The target is a helix-hairpin-helix domain-containing protein from Actinomycetes.

Target sequence: MSTSDTTGQTEFPASMGKVSRRELASHGYTRFDQLTTVTAKELLKIHGVGPKAIRILEEELAERGLGFAK

Starting antibody Fv, numbered sequentially along each chain: VH: EVQLVESGGGLVKPGGSLRLSCAASGFTFDEYHMHWVRQTPEKRLEWVATILYLSGSTYFPDSVKGRFTISRDNAKNSLYLQMNSLRAEDTAVYYCARDRGDKEGRYGLIFGVWGQGTTVTVSS VL: DIVMTQTPLSLSVTPGQPASISCKSSQRLLINYRFTLLNWYLQKPGQSPQLLIYYASNRASGVPDRFSGSGSGTDFTLKISRVEAEDVGVYYCMQSRKVRSTFGGGTKVEIK

Folding the sequences together gives this model.
Amino acid sequence: MSTSDTTGQTEFPASMGKVSRRELASHGYTRFDQLTTVTAKELLKIHGVGPKAIRILEEELAERGLGFAK
Amino acid sequence: EVQLVESGGGLVKPGGSLRLSCAASGFTFDEYHMHWVRQTPEKRLEWVATILYLSGSTYFPDSVKGRFTISRDNAKNSLYLQMNSLRAEDTAVYYCARDRGDKEGRYGLIFGVWGQGTTVTVSS
Amino acid sequence: DIVMTQTPLSLSVTPGQPASISCKSSQRLLINYRFTLLNWYLQKPGQSPQLLIYYASNRASGVPDRFSGSGSGTDFTLKISRVEAEDVGVYYCMQSRKVRSTFGGGTKVEIK
Repeated sequence: MSTSDTTGQTEFPASMGKVSRRELASHGYTRFDQLTTVTAKELLKIHGVGPKAIRILEEELAERGLGFAK
Repeated sequence: EVQLVESGGGLVKPGGSLRLSCAASGFTFDEYHMHWVRQTPEKRLEWVATILYLSGSTYFPDSVKGRFTISRDNAKNSLYLQMNSLRAEDTAVYYCARDRGDKEGRYGLIFGVWGQGTTVTVSS
Repeated sequence: DIVMTQTPLSLSVTPGQPASISCKSSQRLLINYRFTLLNWYLQKPGQSPQLLIYYASNRASGVPDRFSGSGSGTDFTLKISRVEAEDVGVYYCMQSRKVRSTFGGGTKVEIK
């Protein structure tokens, strides 16, 4: 069984890198609408999700008219 | 109490420059996207600029892109709009606005809190 | 850019009577999921605009029950079930489907 399936199921951009997208997917995050209920601080607690990933997600959310929770 | 107070408006000739300031208080300034919105003499509202709070990324409509810049100083709880190469059609009341931001995480570019505005007149 | 068209341009209402304002967008405002990125603002005489309705139908904090928003796709409506004197002003719809927000032209509401 392939261990790489989760990266093919995500809306998140490749520019974040495979590690952050995989770790987000393993925690149930694959779509931008899911991010509106969590804070950036909460996401930063996920191993493999750092400030660069959060910055990219913020920009992508804003371009969709969305944002992180407070 | 949340407050946004704009300043720096005035009369300027076409081609000139002007810098607007917005002093914020009553909230944690560095946790909010901030915006500028203007109201023309015809009472039309136009979004002018946005700056994001985490990345600092900026966005502008084509009408002002390349002429206006937006910046923030989180240590001073201040937002700025630098306007260059001003035109008569830039004449407006300029409002500082805080993004709505709520606990439900449904931020949009929603202008939840507005200042009182500062008037910019571009005329010969 | 998404063009927002409001009708009517002005509206004179007898106190206690209902009012209805239409807003049409040049593109659908539903983005992938359940978010309808259409907002309403009210600017009372001599005041700055204030948020009234967000995501088409949600009242902002402190907004009375007599205000309701509805609609989907490209057609949106703001209703005031019984207009009061404090409701006079200019009403604006705004789309925020993308970071490039655009406003409708406004609807002036007056008491006759």

All structures and binding outcomes here are predictions, with no experimental measurements behind them.

## Mutant 1

Judged against the starting template, the mutant with heavy Y59N, heavy D102W and light Y33K had a far looser predicted hold. Light Tyr33 had hydrogen-bonded to target Glu11 and rested against Asp33. Heavy Tyr59 had lain against target Glu63, while heavy Asp102 only grazed target Lys70. The mutant could not be placed reliably, leaving the costly mutation unidentified.

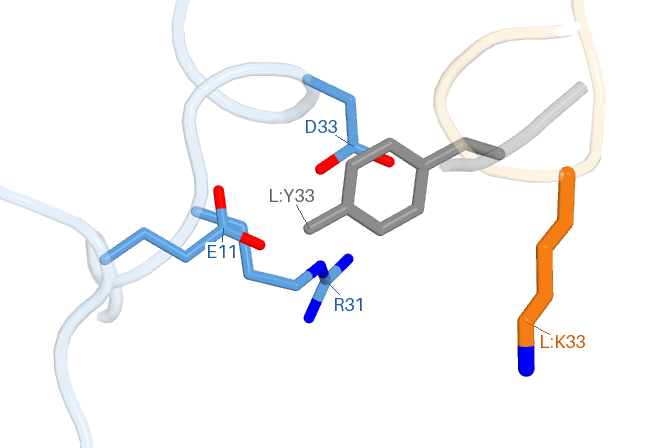
Light Y33K overlaid on the template's pose, with the old side chain gray, the new one orange, and target Glu11, Arg31 and Asp33 blue. These views use one predicted model apiece and draw its polar contacts as dashes; the text goes by what most predictions agree on, which may be fewer bonds.

## Mutant 2

Under heavy Y32I, L52Y and L109F plus light I31V, predicted binding was much worse. Heavy Leu52 had sat against target Glu58, Glu59 and Ala62, and heavy Tyr32 against target Lys70; the other two sites made marginal contact. Tyrosine may have been too bulky at heavy position 52, but no dependable pose emerged to show it.

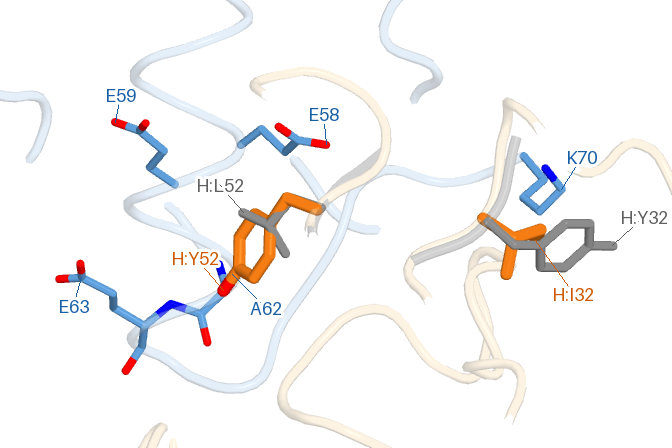
Heavy L52Y and Y32I overlaid on the template's pose, near target Glu58, Glu59, Ala62 and Lys70.

## Mutant 3

As a result of heavy S55N, computed affinity decreased sharply. Heavy Ser55 had touched target Arg55 and Glu59 and hydrogen-bonded to target Glu58 through both backbone and side chain. Asparagine is also polar, but gave no credible complex, suggesting that this site needed serine's short reach.

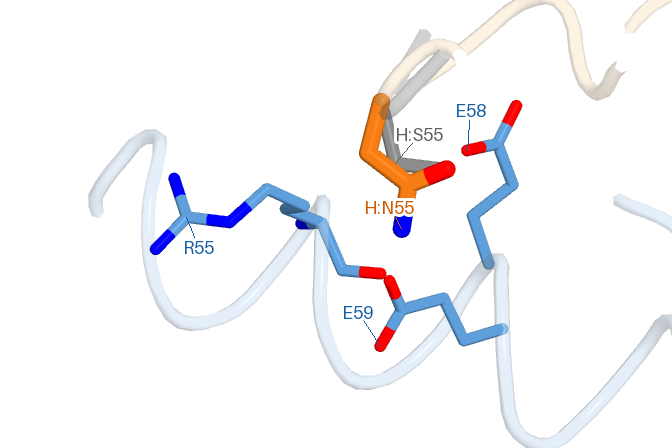
Heavy S55N overlaid on the template's pose, beside target Arg55, Glu58 and Glu59.

## Mutant 4

Light F35Q produced tighter predicted binding than the template and was carried forward. The phenylalanine had contacted target Asp33 and Leu66, whereas glutamine found no lasting partner. Elsewhere, heavy Gly108 gained a backbone hydrogen bond with target Gly65, and light Tyr33 settled against target Leu66, so the benefit may have been indirect.

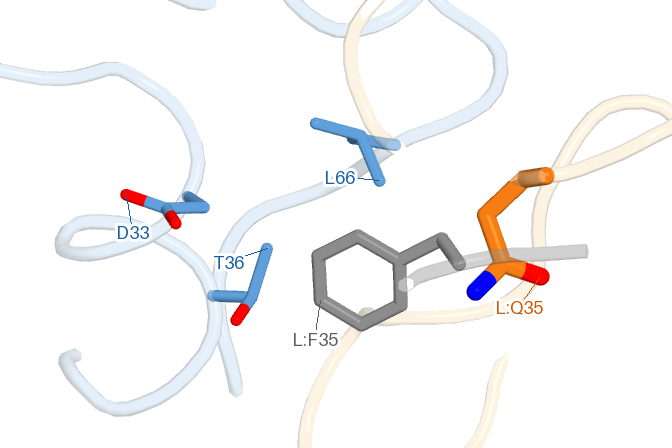
Light F35Q beside target Asp33, Thr36 and Leu66.

## Mutant 5

With heavy G105I, modelled binding stayed about level with the template, which was kept. The glycine's backbone hydrogen bond with target Gly67 disappeared, and isoleucine made no stable contact. Heavy Arg100 may have compensated by bonding to the backbone of target Phe68 and leaning on Lys70, although that brought two positive charges close.

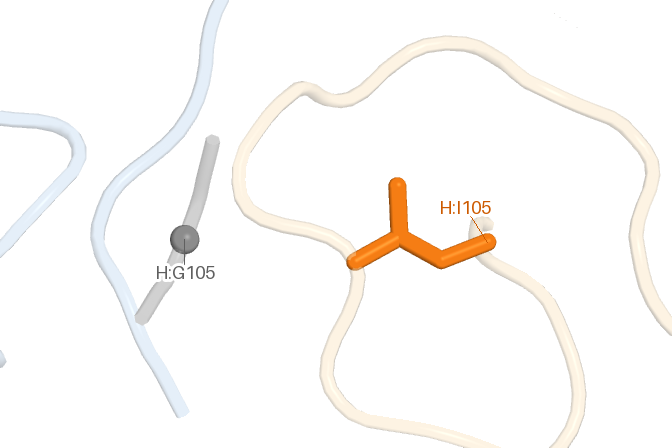
Heavy G105I with the template overlaid on the new pose and no target residue near enough to draw.

## Mutant 6

For heavy H33K, Y59H and R106Y with light Y33I, the predicted verdict was a badly impaired binder. Heavy His33 had contacted target Glu58, and heavy Arg106 target Thr36, while heavy Tyr59 was peripheral. Light Tyr33 had touched target Phe32, Asp33 and Leu66 and hydrogen-bonded to Glu11, which an isoleucine side chain cannot do. No trustworthy pose showed the new contacts.

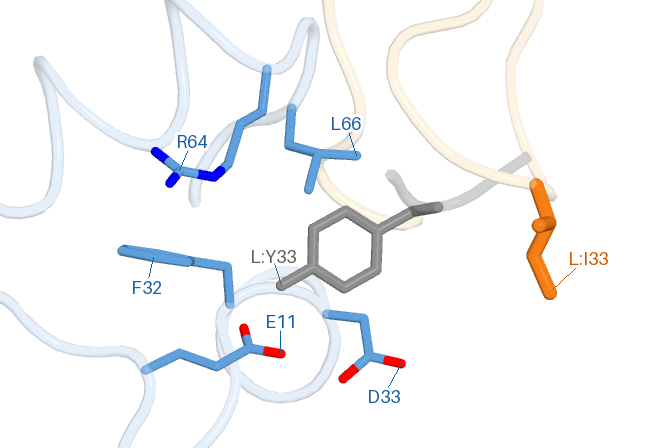
Light Y33I overlaid on the template's pose, among target Glu11, Phe32, Asp33 and Leu66.

## Mutant 7

Against the template, heavy Y53A with light I31L, N32G and Y33D gave a looser predicted hold. Heavy Ala53 kept the backbone bond to target Glu58, and light Leu31 reached target Leu66. However, light Gly32 and Asp33 made no persistent contacts. Replacing the tyrosine with a carboxylate near acidic target Glu11 and Asp33 was a plausible cause, though it was not isolated.

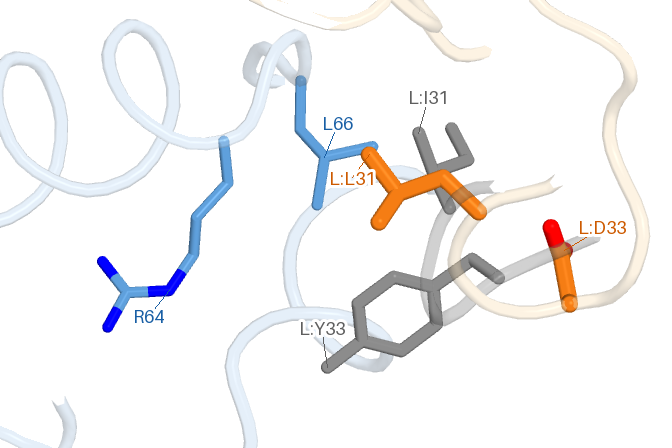
Light Y33D and I31L near target Arg64 and Leu66, with the template overlaid on the new pose.

## Mutant 8

Under heavy Y53G, S55V and L109P, computed binding was far worse. Heavy Tyr53 and Ser55 had both bonded to target Glu58, and heavy Leu109 had covered target Gly65. Valine lacks serine's hydroxyl, while glycine and proline can reshape loops. Without a reliable pose, any of these could have been responsible.

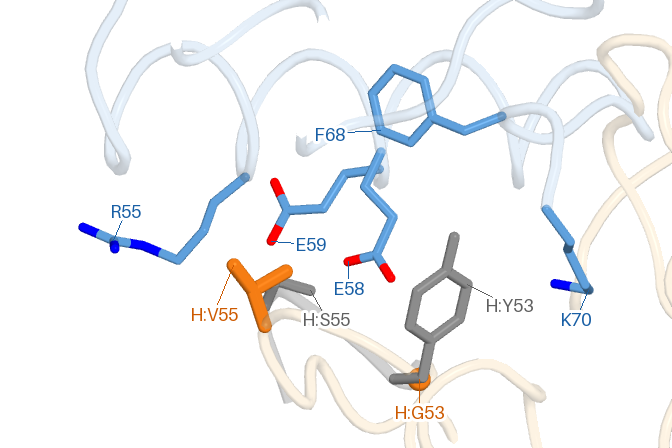
Heavy S55V and Y53G overlaid on the template's pose, near target Arg55, Glu58, Glu59 and Phe68.

## Mutant 9

As a result of heavy Y32T, Y59L and G105Q plus light Y55V, predicted affinity fell steeply. Two hydrogen bonds to the target's backbone vanished: heavy Gly105 to target Gly67, and light Tyr55 to target Gly65. Heavy Thr32 only brushed target Lys70, and heavy Leu59 had no regular partner. Together, these losses probably loosened the grip on the target's C-terminal loop.

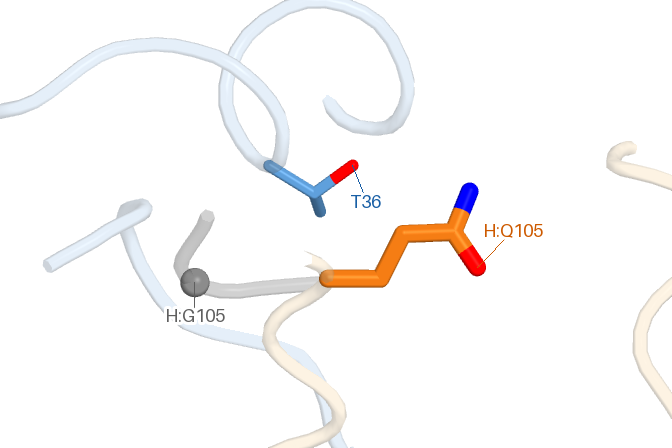
Heavy G105Q near target Thr36, with the template overlaid on the new pose.

## Mutant 10

Heavy Y53K, G105W and Y107Q with light Y55L produced much looser modelled binding than the template. Heavy Lys53 kept its backbone bond, heavy Trp105 met target Thr36, and heavy Gln107 paired backbones with target Leu66. That apparently did not offset the hydrogen bonds lost to target Gly65, Gly67 and Lys70.

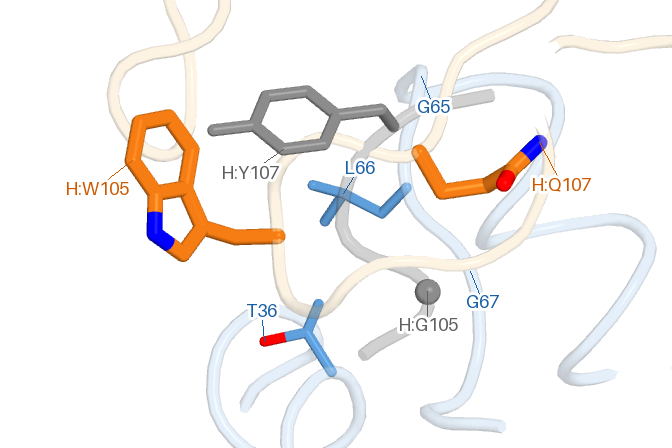
Heavy G105W and Y107Q near target Thr36, Gly65, Leu66 and Gly67, with the template overlaid on the new pose.

## Mutant 11

With heavy G105S, predicted binding deteriorated greatly relative to the template. This position lost its backbone bond to target Gly67, and the pose shifted. Heavy Arg106 took over that bond, but light Tyr33 lost target Glu11, Asp33 and Leu66. Since the larger isoleucine had been tolerated, the shift seemed a likelier explanation than bulk.

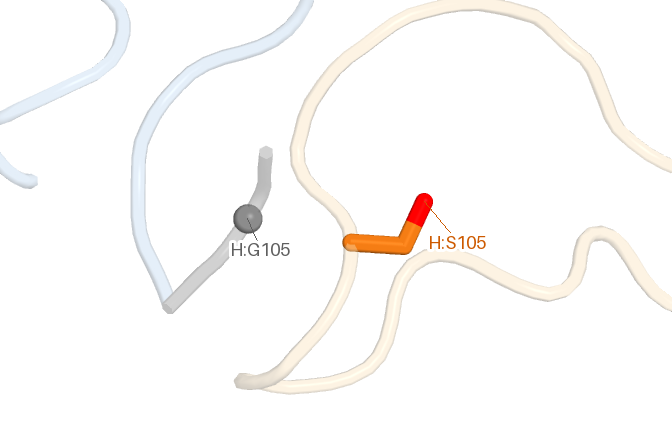
Heavy G105S with the template overlaid on the new pose and no target residue within drawing range.

## Mutant 12

For heavy L54I and E104N with light Q35Y and V99T, the computed verdict was an improved binder, which became the template. Heavy Ile54 kept target Glu58 and Phe68 and added target Ile54, while light Tyr35 put a ring back against target Leu66. Heavy Asn104 remained peripheral, and light Thr99 touched target Ala62 and Glu63 less than valine had. Extra hydrophobic contact may have helped, but no mutation could be credited alone.

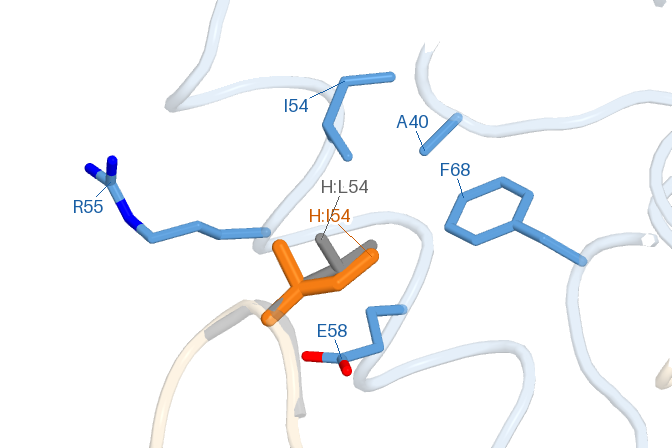
Heavy L54I among target Ala40, Ile54, Glu58 and Phe68.

## Mutant 13

Judged against the new template, heavy S55Y, R106Y and L109Y left a far looser predicted hold. Heavy Ser55 had bonded to target Glu58, heavy Leu109 had rested on target Ala62, and heavy Arg106 had only skimmed the surface. Three large rings may have crowded the interface, though no convincing pose was obtained.

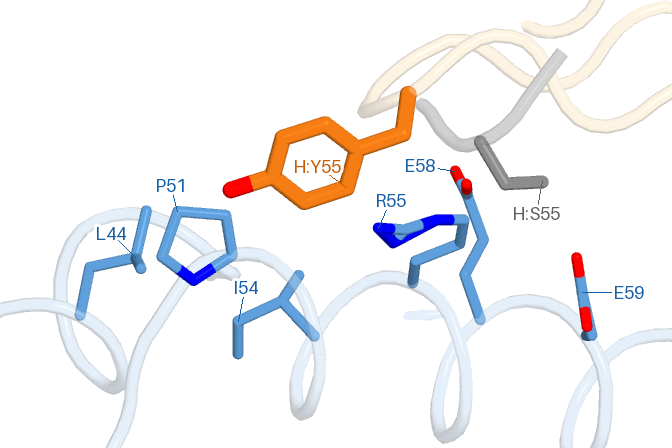
Heavy S55Y near target Ile54, Arg55, Glu58 and Glu59.

## Mutant 14

Under heavy S57L, R106T and L109K, expected binding was much worse. Heavy Leu57 still touched target Glu59 but lacked serine's hydrogen bond. Heavy Lys109 lost the leucine's contact with target Ala62, and heavy Thr106 stayed marginal. Light Tyr55 also let go of target Gly65. Making a polar site greasy and a greasy site charged plausibly hurt.

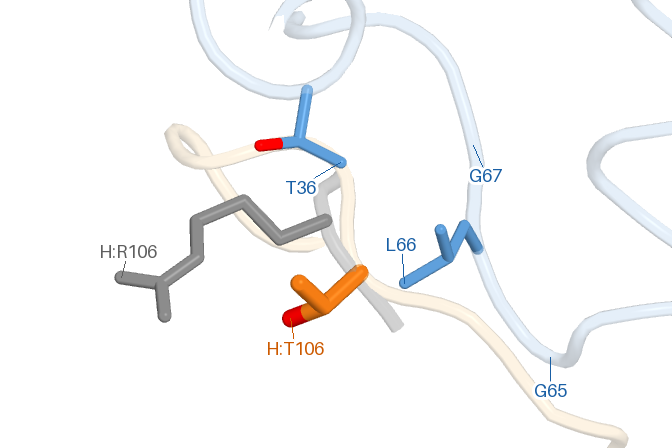
Heavy R106T near target Thr36, Gly65, Leu66 and Gly67.

## Mutant 15

After heavy N104F, predicted affinity roughly held, and the template was retained. Asparagine had grazed target Thr36 and Ala69; phenylalanine did likewise and also brushed Lys70. The position seemed too peripheral for a ring to add much.

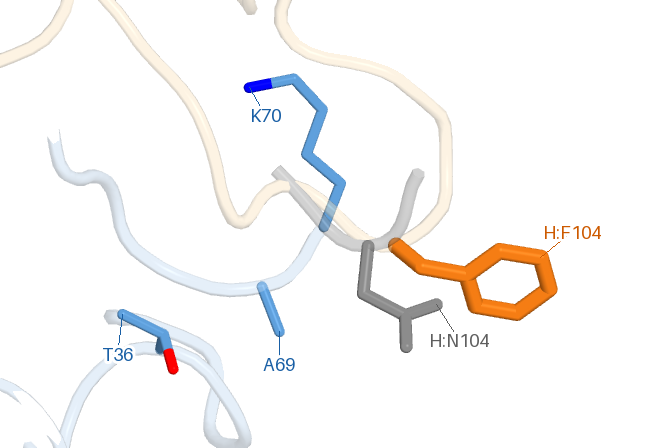
Heavy N104F near target Thr36, Ala69 and Lys70.

## Mutant 16

Heavy I54V and Y59R with light R34G produced tighter computed binding, and all three entered the template. Heavy Arg59 formed a salt bridge with target Glu59, which tyrosine had scarcely reached. Heavy Val54 kept target Glu58 and traded target Ile54 and Phe68 for Ala40. Light Gly34 gave up a salt bridge to target Asp33, while target Lys70 lost heavy Tyr32 but gained a bond to the heavy Gly101 backbone. The new charge pair probably suited the acidic helix, but was not tested alone.

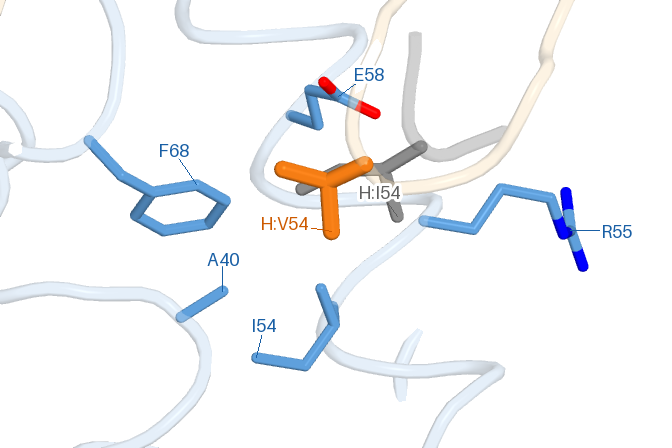
Heavy I54V among target Ala40, Ile54, Glu58 and Phe68.

## Mutant 17

With heavy K103E, modelled binding deteriorated severely relative to the template. Glutamate might look a natural partner for target Lys70, but heavy Lys103 had held it backbone to backbone, and the replacement hardly reached it. Backbone bonds from heavy Gly101 to target Lys70 and heavy Tyr107 to target Gly65 also broke, suggesting that the charge reversal had disturbed CDR-H3.

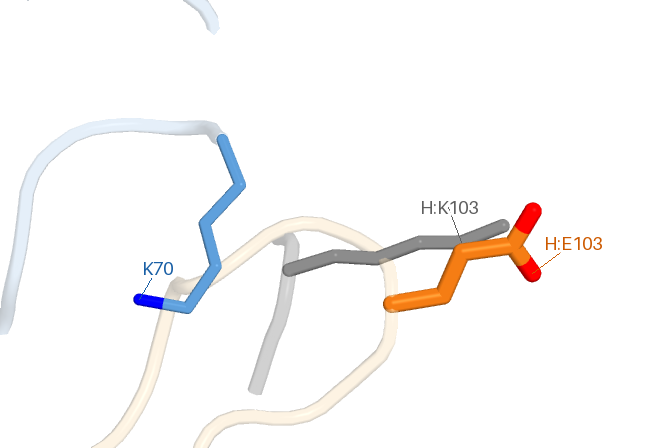
Heavy K103E beside target Lys70.

## Mutant 18

For heavy G105F and R106Q with light T99Q, the predicted verdict was a greatly impaired binder. Heavy Gly105 had bonded to target Gly67, light Thr99 had contacted target Ala62 and Glu63, and heavy Arg106 had grazed target Gly65. The mutant's pose was too uncertain to explain the loss.

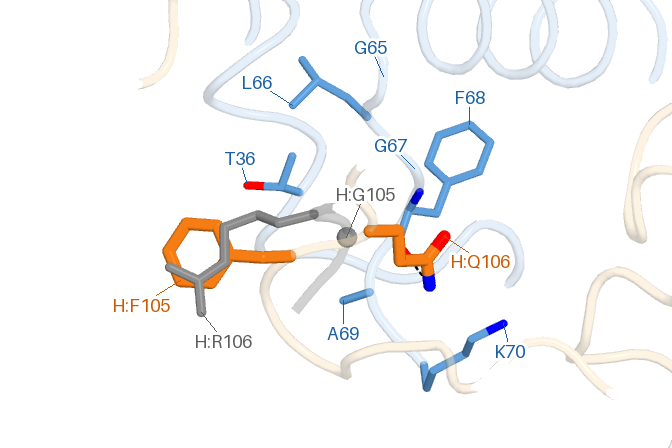
Heavy G105F and R106Q near target Thr36 and the loop from Gly65 to Lys70.

## The resulting design

Mutant 16 was the best overall, with a confidently modelled interface and far better predicted binding than the start. It carried heavy L54V, Y59R and E104N and light R34G, F35Y and V99T.

Final sequence: VH: EVQLVESGGGLVKPGGSLRLSCAASGFTFDEYHMHWVRQTPEKRLEWVATILYVSGSTRFPDSVKGRFTISRDNAKNSLYLQMNSLRAEDTAVYYCARDRGDKNGRYGLIFGVWGQGTTVTVSS VL: DIVMTQTPLSLSVTPGQPASISCKSSQRLLINYGYTLLNWYLQKPGQSPQLLIYYASNRASGVPDRFSGSGSGTDFTLKISRVEAEDVGVYYCMQSRKTRSTFGGGTKVEIK

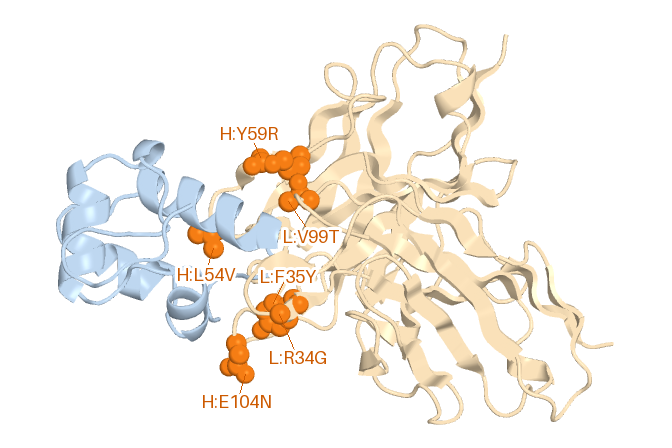
The final complex, with the target pale blue, the binder pale orange and side chains that differ from the start as orange spheres.

On the target's acidic helix, the predictions favored small hydroxyls at heavy Ser55 and Ser57, bonding to target Glu58 and Glu59, with positive heavy Arg59 alongside. Aliphatic side chains at heavy positions 52, 54 and 109 supplied the packing.

Along the target's C-terminal loop, they favored backbone hydrogen bonds from heavy Gly101, Lys103, Gly105, Tyr107 and Gly108, so CDR-H3 shape appeared important. Tyrosines completed the site: light Tyr33 bonded to target Glu11, light Tyr35 covered target Leu66, and light Tyr55 bonded to target Gly65.

The clearest mutations to avoid were heavy S55N, G105S and K103E, each very costly to predicted binding by itself, whereas heavy G105I and N104F were tolerated. Replacing light Tyr33 or Tyr55 was also disfavored, although that evidence came only from combined mutations.